Target, ribosome-binding factor A from Thalassobaculum (possibly a single domain of the protein): MADQTEVRNIIKAELSRRLDTVKIVAVNLTPQIDHDGSRALFINVVYDGKQEQLDVGQTTSMVRHIRPLLEEAGETAFPVFTYIAKSDLGNRSPEAA

Starting binder, a nanobody (VHH) of 113 residues: DVQLQASGGGSVQAGGSLRLSCVASQNISSFSLMGWYRQVPGSQRERVALILGEYTFYAGSVEGRFTISRDNAKNSIYLQMNNLKPEDSAVYYCRALNLNAYWGQGTQVTVSS

The site was largely helical, comprising target residues T5, E6, N9, I10, A13, E14, R17, R64, H65, P68, L69 and E72, plus D3 in a loop. In the starting nanobody, CDR1 reached target E14, R17, L69 and E72, CDR2 lay mainly along E6 to A13, and CDR3 covered R64 to E72. From the binder's framework, Y37 hydrogen-bonded to target E72 and R47 formed a salt bridge with target E6.

All structures and outcomes described here came from computational prediction, and none from experiment. Residues were numbered sequentially along each chain, without an antibody numbering scheme. Each design was made from, and compared with, the best binder up to that point, called the template.

## Design 1

L99I, in CDR3, was predicted to boost binding. The leucine had packed against target R64 and H65, whereas the isoleucine rested on H65 alone, so the contacts did not explain the gain. Isoleucine is just as hydrophobic but branches nearer the backbone, which may have suited the loop. This design became the template.

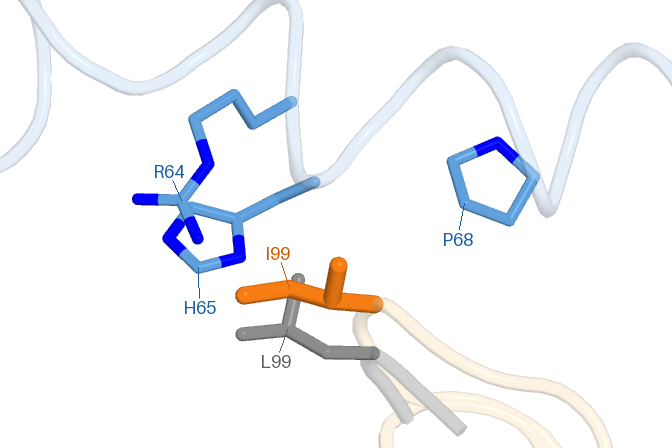
L99I near target R64, H65 and P68, with the old side chain in gray, the new one in orange and target residues in blue. Only one of the repeated predictions is pictured each time, with dashes for its possible hydrogen bonds; the text follows the consensus of the predictions, so the two can differ.

## Design 2

The CDR2 edit Y55S was predicted to diminish binding sharply. In the template, the tyrosine lay against target N9 and I10; with serine, the complex could not be modelled reliably. Serine retains a hydroxyl but lacks the ring, suggesting that the broad aromatic surface was what mattered on this helix. The edit was dropped.

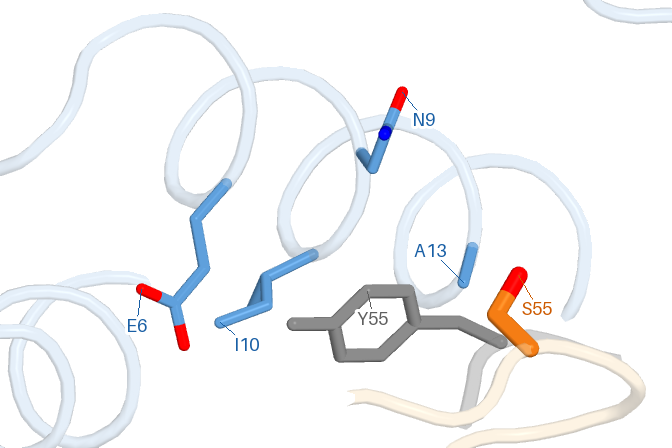
Y55S with target E6, N9, I10 and A13.

## Design 3

A large loss of predicted binding followed S32I in CDR1. The serine had hydrogen-bonded to target E14 and R17 while touching L69, and the variant had no dependable binding geometry. Isoleucine probably crowded these charged residues while offering them no side-chain hydrogen bond. The template kept S32.

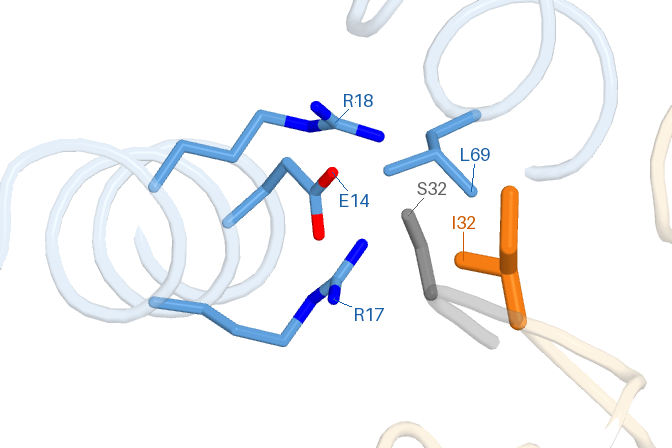
S32I among target E14, R17, R18 and L69.

## Design 4

With L52A in CDR2, binding was predicted to increase. The leucine had pressed on target A13, E14 and L69, while the alanine only grazed I10 and A13. Nearby, binder L33 gained packing on target E72, binder F57 reached N9, and binder Y55 shifted from I10 to A13. Removing bulk may have let these neighbours settle more favorably. The edit was carried forward.

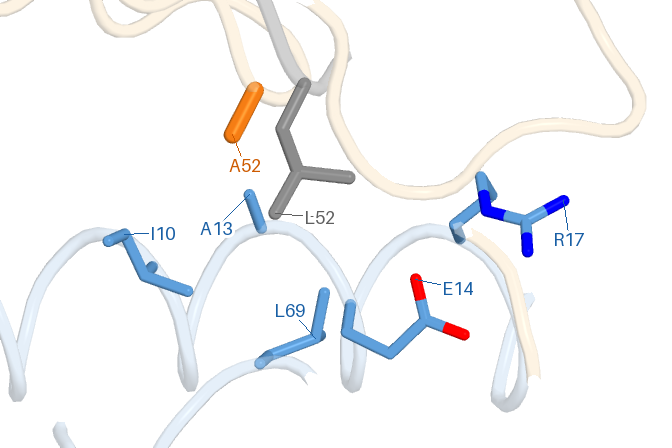
L52A beside target I10, A13, E14, R17 and L69.

## Design 5

F57R+N98D, in CDR2 and CDR3 respectively, was predicted to boost binding. Binder F57 had packed on target E6, N9 and I10, and the arginine instead formed salt bridges with D3 and E6. Binder Y55 moved off target A13 and onto E6 and I10. Position 98 merely brushed target P68 as either asparagine or aspartate. Charge pairing with the acidic patch was a plausible cause, but the edits were not tested separately. Both entered the template.

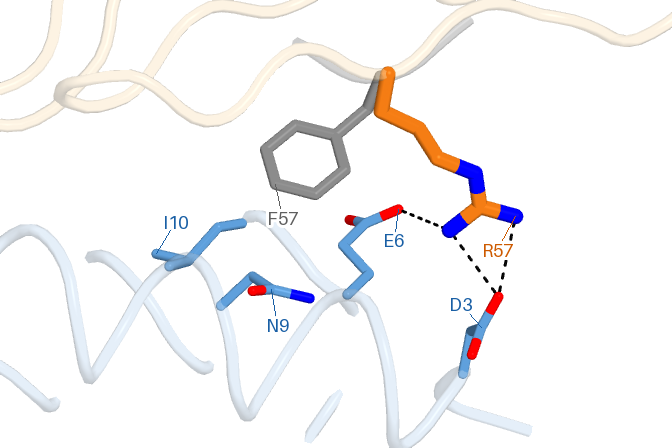
F57R with target D3, E6, N9 and I10.

## Design 6

S30V, in CDR1, left predicted binding essentially unchanged. Serine and valine each made only glancing contact with target R17. The position apparently lay too far toward the rim for a small hydrophobic group to add anything, and the edit was not kept.

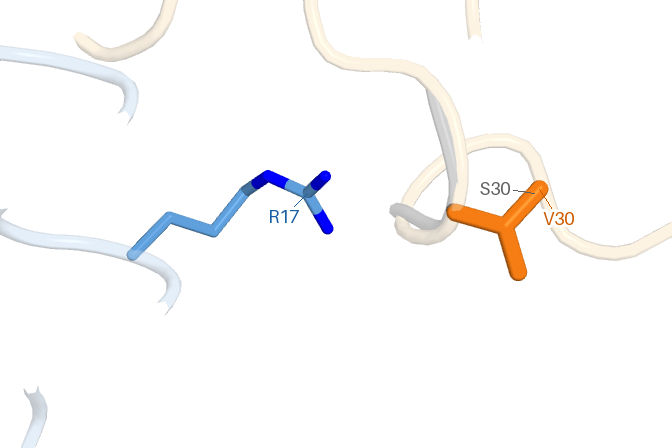
S30V near target R17.

## Design 7

R57E, a charge reversal in CDR2, was predicted to diminish binding greatly. The arginine's salt bridges to target D3 and E6 gave way to a carboxylate close to those same acidic residues. Attraction had most likely turned into repulsion, indicating that charge mattered here. R57 stayed in the template.

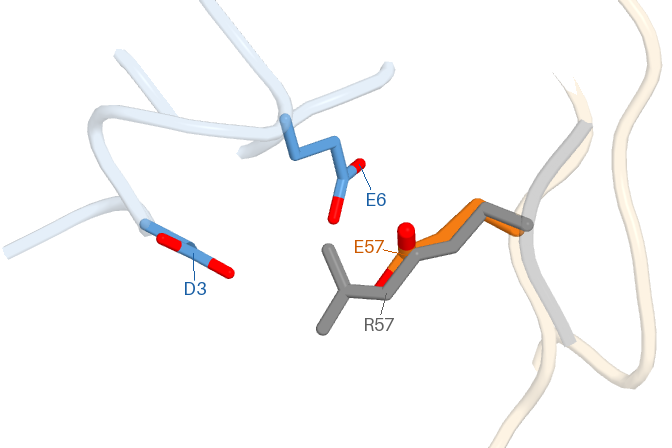
R57E facing target D3 and E6.

## Design 8

For Y55T in CDR2, predicted binding fell steeply. The tyrosine by then spanned target E6, N9 and I10, and no trustworthy complex emerged without it. Threonine is only a methyl group larger than serine and presumably also fell short of covering this surface. The edit was discarded.

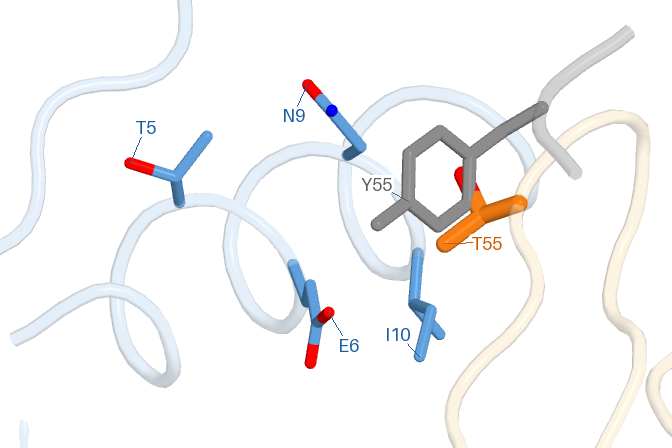
Y55T alongside target T5, E6, N9 and I10.

## Design 9

Together, F31L+G53T in CDR1 and CDR2 were predicted to diminish binding substantially. Position 31 stayed at the fringe of target R17. Binder G53 had skimmed target A13, and the threonine skimmed both A13 and R17, while binder L33 lost its packing on target I10. These modest changes did not readily account for so large a drop. Either edit might have disturbed its loop, since glycine permits backbone angles that threonine disfavors and phenylalanine can support a loop from within. Neither was retained.

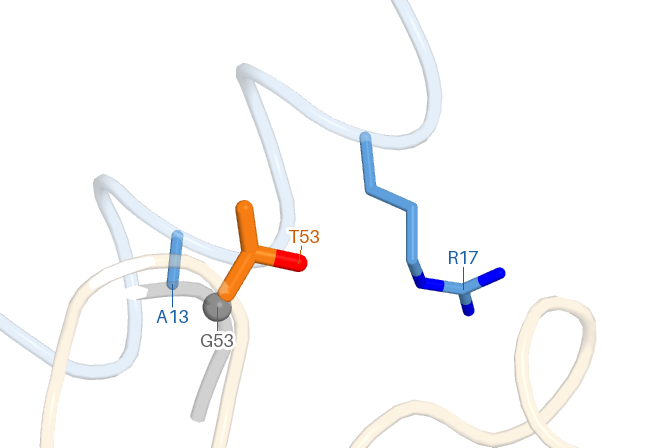
G53T near target A13 and R17.

## Design 10

L97P in CDR3 brought a severe decline in predicted binding. The leucine had covered target P68, L69 and E72, but proline reached only E72. In CDR1, the S29 backbone and S32 lost their hydrogen bonds to target R17, and S32 also left L69. New contacts from binder Y37 and R47 to target E72, and from binder A52 to target I10, did not compensate. Losing the leucine's hydrophobic reach, perhaps compounded by proline's rigid backbone, appeared to shift the whole binder. L97 was kept.

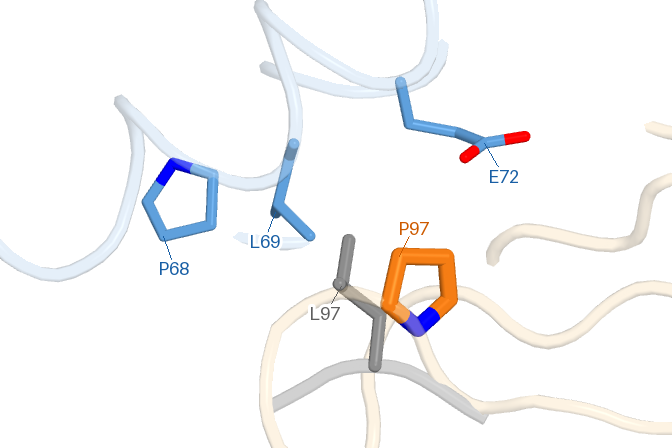
L97P against target P68, L69 and E72.

## Design 11

F31Q+R57Y, spanning CDR1 and CDR2, was predicted to diminish binding markedly. Binder F31 had been only marginally in contact with target R17, whereas R57 had paired with target D3 and E6. The variant could not be placed with confidence. A neutral tyrosine cannot form those salt bridges, but the earlier template with F57 had managed without them, so F31Q may have contributed too. The template was unchanged.

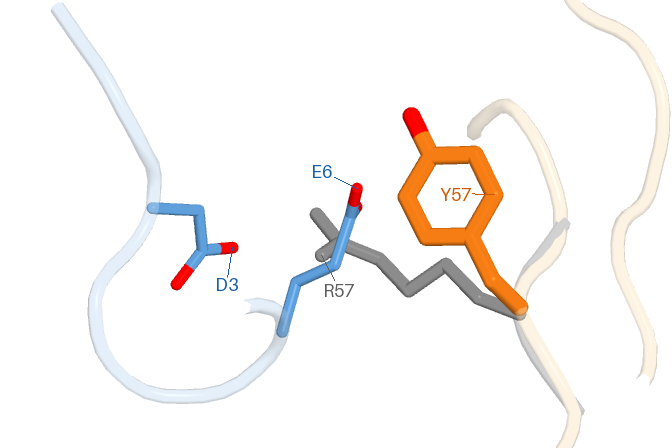
R57Y near target D3 and E6, with the variant superimposed on the template's pose.

## Design 12

Binding was predicted to be much weaker with D98F in CDR3. The aspartate had scarcely touched target P68, yet replacing it left the binder's placement uncertain. The contacts gave no explanation, although a bulky aromatic group might have altered the loop between binder L97 and I99. The edit was not adopted.

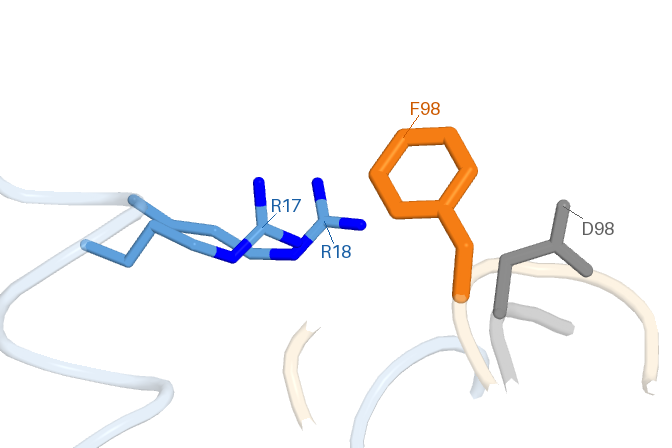
D98F shown with target R17 and R18.

## Design 13

S32F+A52W, in CDR1 and CDR2, was predicted to diminish binding heavily. Binder S32 had hydrogen-bonded to target E14 and R17 and packed on L69, while A52 sat lightly over target I10 and A13. No reliable complex was obtained. Crowding would be consistent with designs 3 and 4, where the smaller residue was favored at each position, though the loss could not be apportioned. Both edits were dropped.

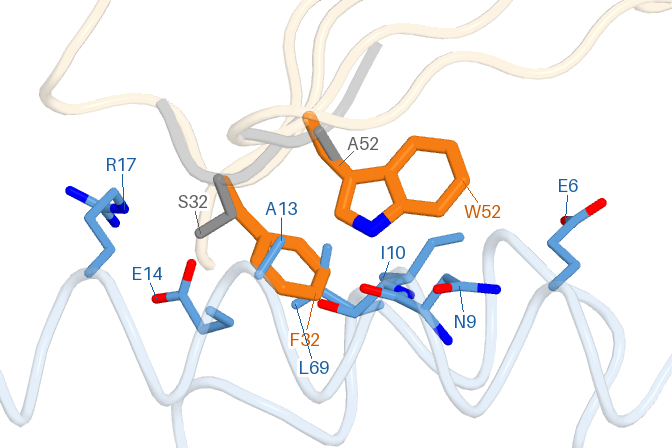
S32F+A52W superimposed on the template's pose, with target E6, N9, I10, A13, E14, R17 and L69.

## Design 14

The CDR1 edit S30E made no appreciable difference to predicted binding. Glutamate could in principle pair with target R17, but it stayed at the edge of that residue, as serine had. Together with design 6, this suggested a tolerant, peripheral position. The template retained S30.

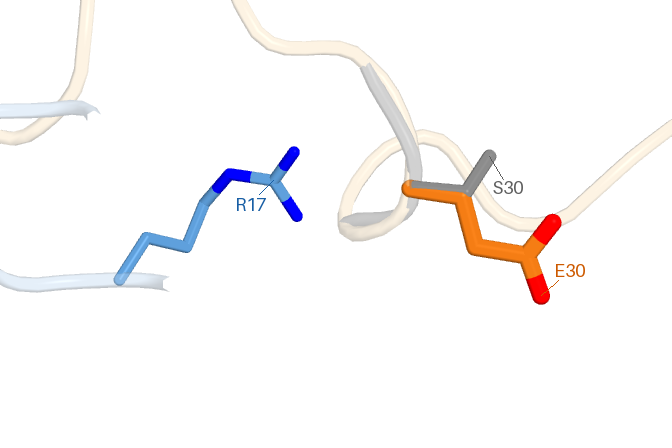
S30E beside target R17.

## Design 15

Within CDR2, L50Y+Y55R was predicted to diminish binding considerably. Binder L50 had packed on target I10, and Y55 on E6, N9 and I10; the variant lacked a well-defined binding mode. Although arginine is long and could complement target E6, this design again removed the ring at position 55. A larger residue at 50 may also have crowded target I10, and the two effects were not separable. Neither edit went forward.

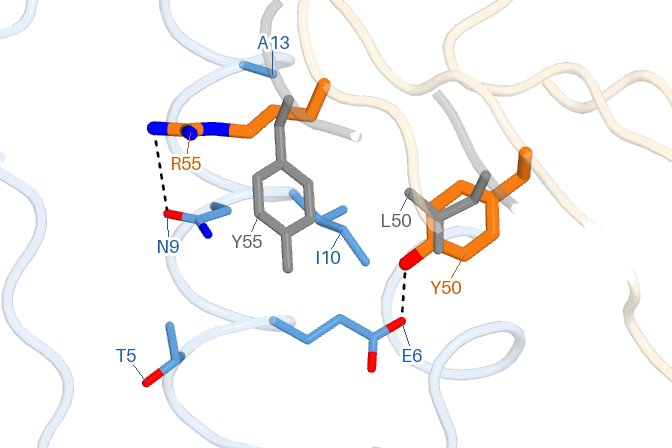
L50Y+Y55R with target T5, E6, N9, I10 and A13.

## Design 16

Predicted binding dropped far below the template's with F31N+L97T, in CDR1 and CDR3. The asparagine packed on target R17, which phenylalanine had only grazed. The threonine kept the leucine's contacts with target P68 and L69, and hydrogen-bonded to E72 in place of packing on it. Binder A52 and R57 gained packing on target I10 and D3, respectively, but binder S32, Y55 and I99 lost theirs on target L69, I10 and R64. A smaller, polar residue at 97 may have anchored the binder less well, though F31N could also have been responsible. The pair was discarded.

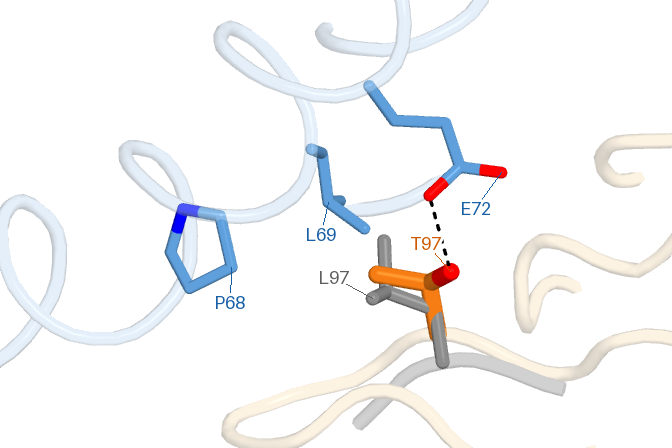
L97T next to target P68, L69 and E72.

## Design 17

L50K+I99E, in CDR2 and CDR3, was predicted to diminish binding strongly. The lysine traded the leucine's packing on target I10 for a salt bridge with E6. Binder I99 had by this stage packed on both target R64 and H65; the glutamate still lay against R64, formed a salt bridge with it and hydrogen-bonded to H65. Binder L33 lost contact with target E72. The new polar bonds may not have repaid the lost hydrophobic packing and the cost of stripping water from charged groups. Neither edit was isolated, and neither was kept.

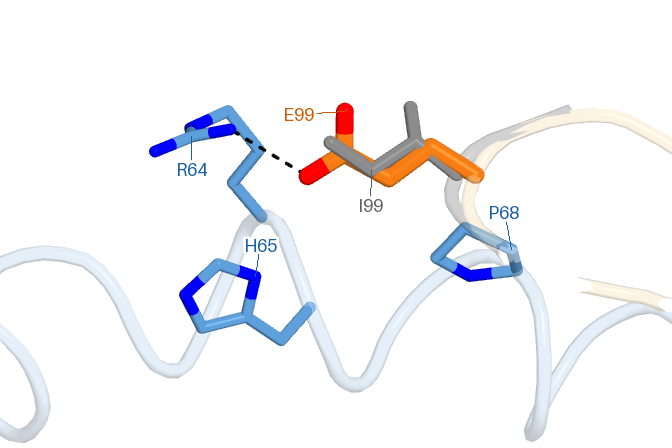
I99E with target R64, H65 and P68.

## Final design and the target's preferences

The best binder overall was design 5, carrying L52A+F57R+N98D+L99I. Its interface was modelled with confidence, and its predicted binding far exceeded that of the starting nanobody.

Final sequence: DVQLQASGGGSVQAGGSLRLSCVASQNISSFSLMGWYRQVPGSQRERVALIAGEYTRYAGSVEGRFTISRDNAKNSIYLQMNNLKPEDSAVYYCRALDINAYWGQGTQVTVSS

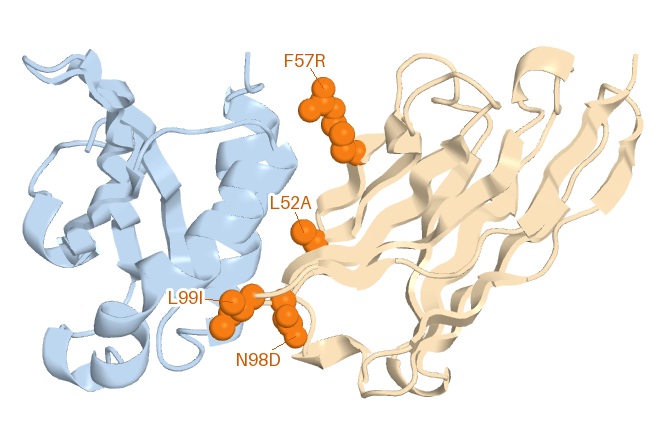
The whole final complex, with the target in pale blue, the binder in pale orange and side chains that differ from the start as orange spheres.

The predictions favored hydrophobic packing flanked by well-placed polar groups. On the binder, this meant an aromatic Y55 across target E6, N9 and I10, L97 over target P68, L69 and E72, and I99 against target R64 and H65. Binder L33 and L50 also covered target I10, although neither was tested alone.

The favored polar residues were a small, hydrogen-bonding S32 for target E14 and R17, and a positive R57 for target D3 and E6. Binder Y37 and R95 engaged target E72, binder R47 paired with E6, and the S29 backbone bonded to R17, but these positions were never varied. Alanine was preferred to leucine at binder position 52, while position 30 accepted valine or glutamate without benefit.

The predictions disfavored bulky hydrophobic residues at binder position 32, small ones at 55, negative charge at 57, proline at 97 and phenylalanine at 98. Every design that replaced F31 or L50 also fared much worse, though always alongside another edit. Extra salt bridges or hydrogen bonds did not rescue predicted binding in designs that gave up hydrophobic side chains at 50 and 99, or at 31 and 97.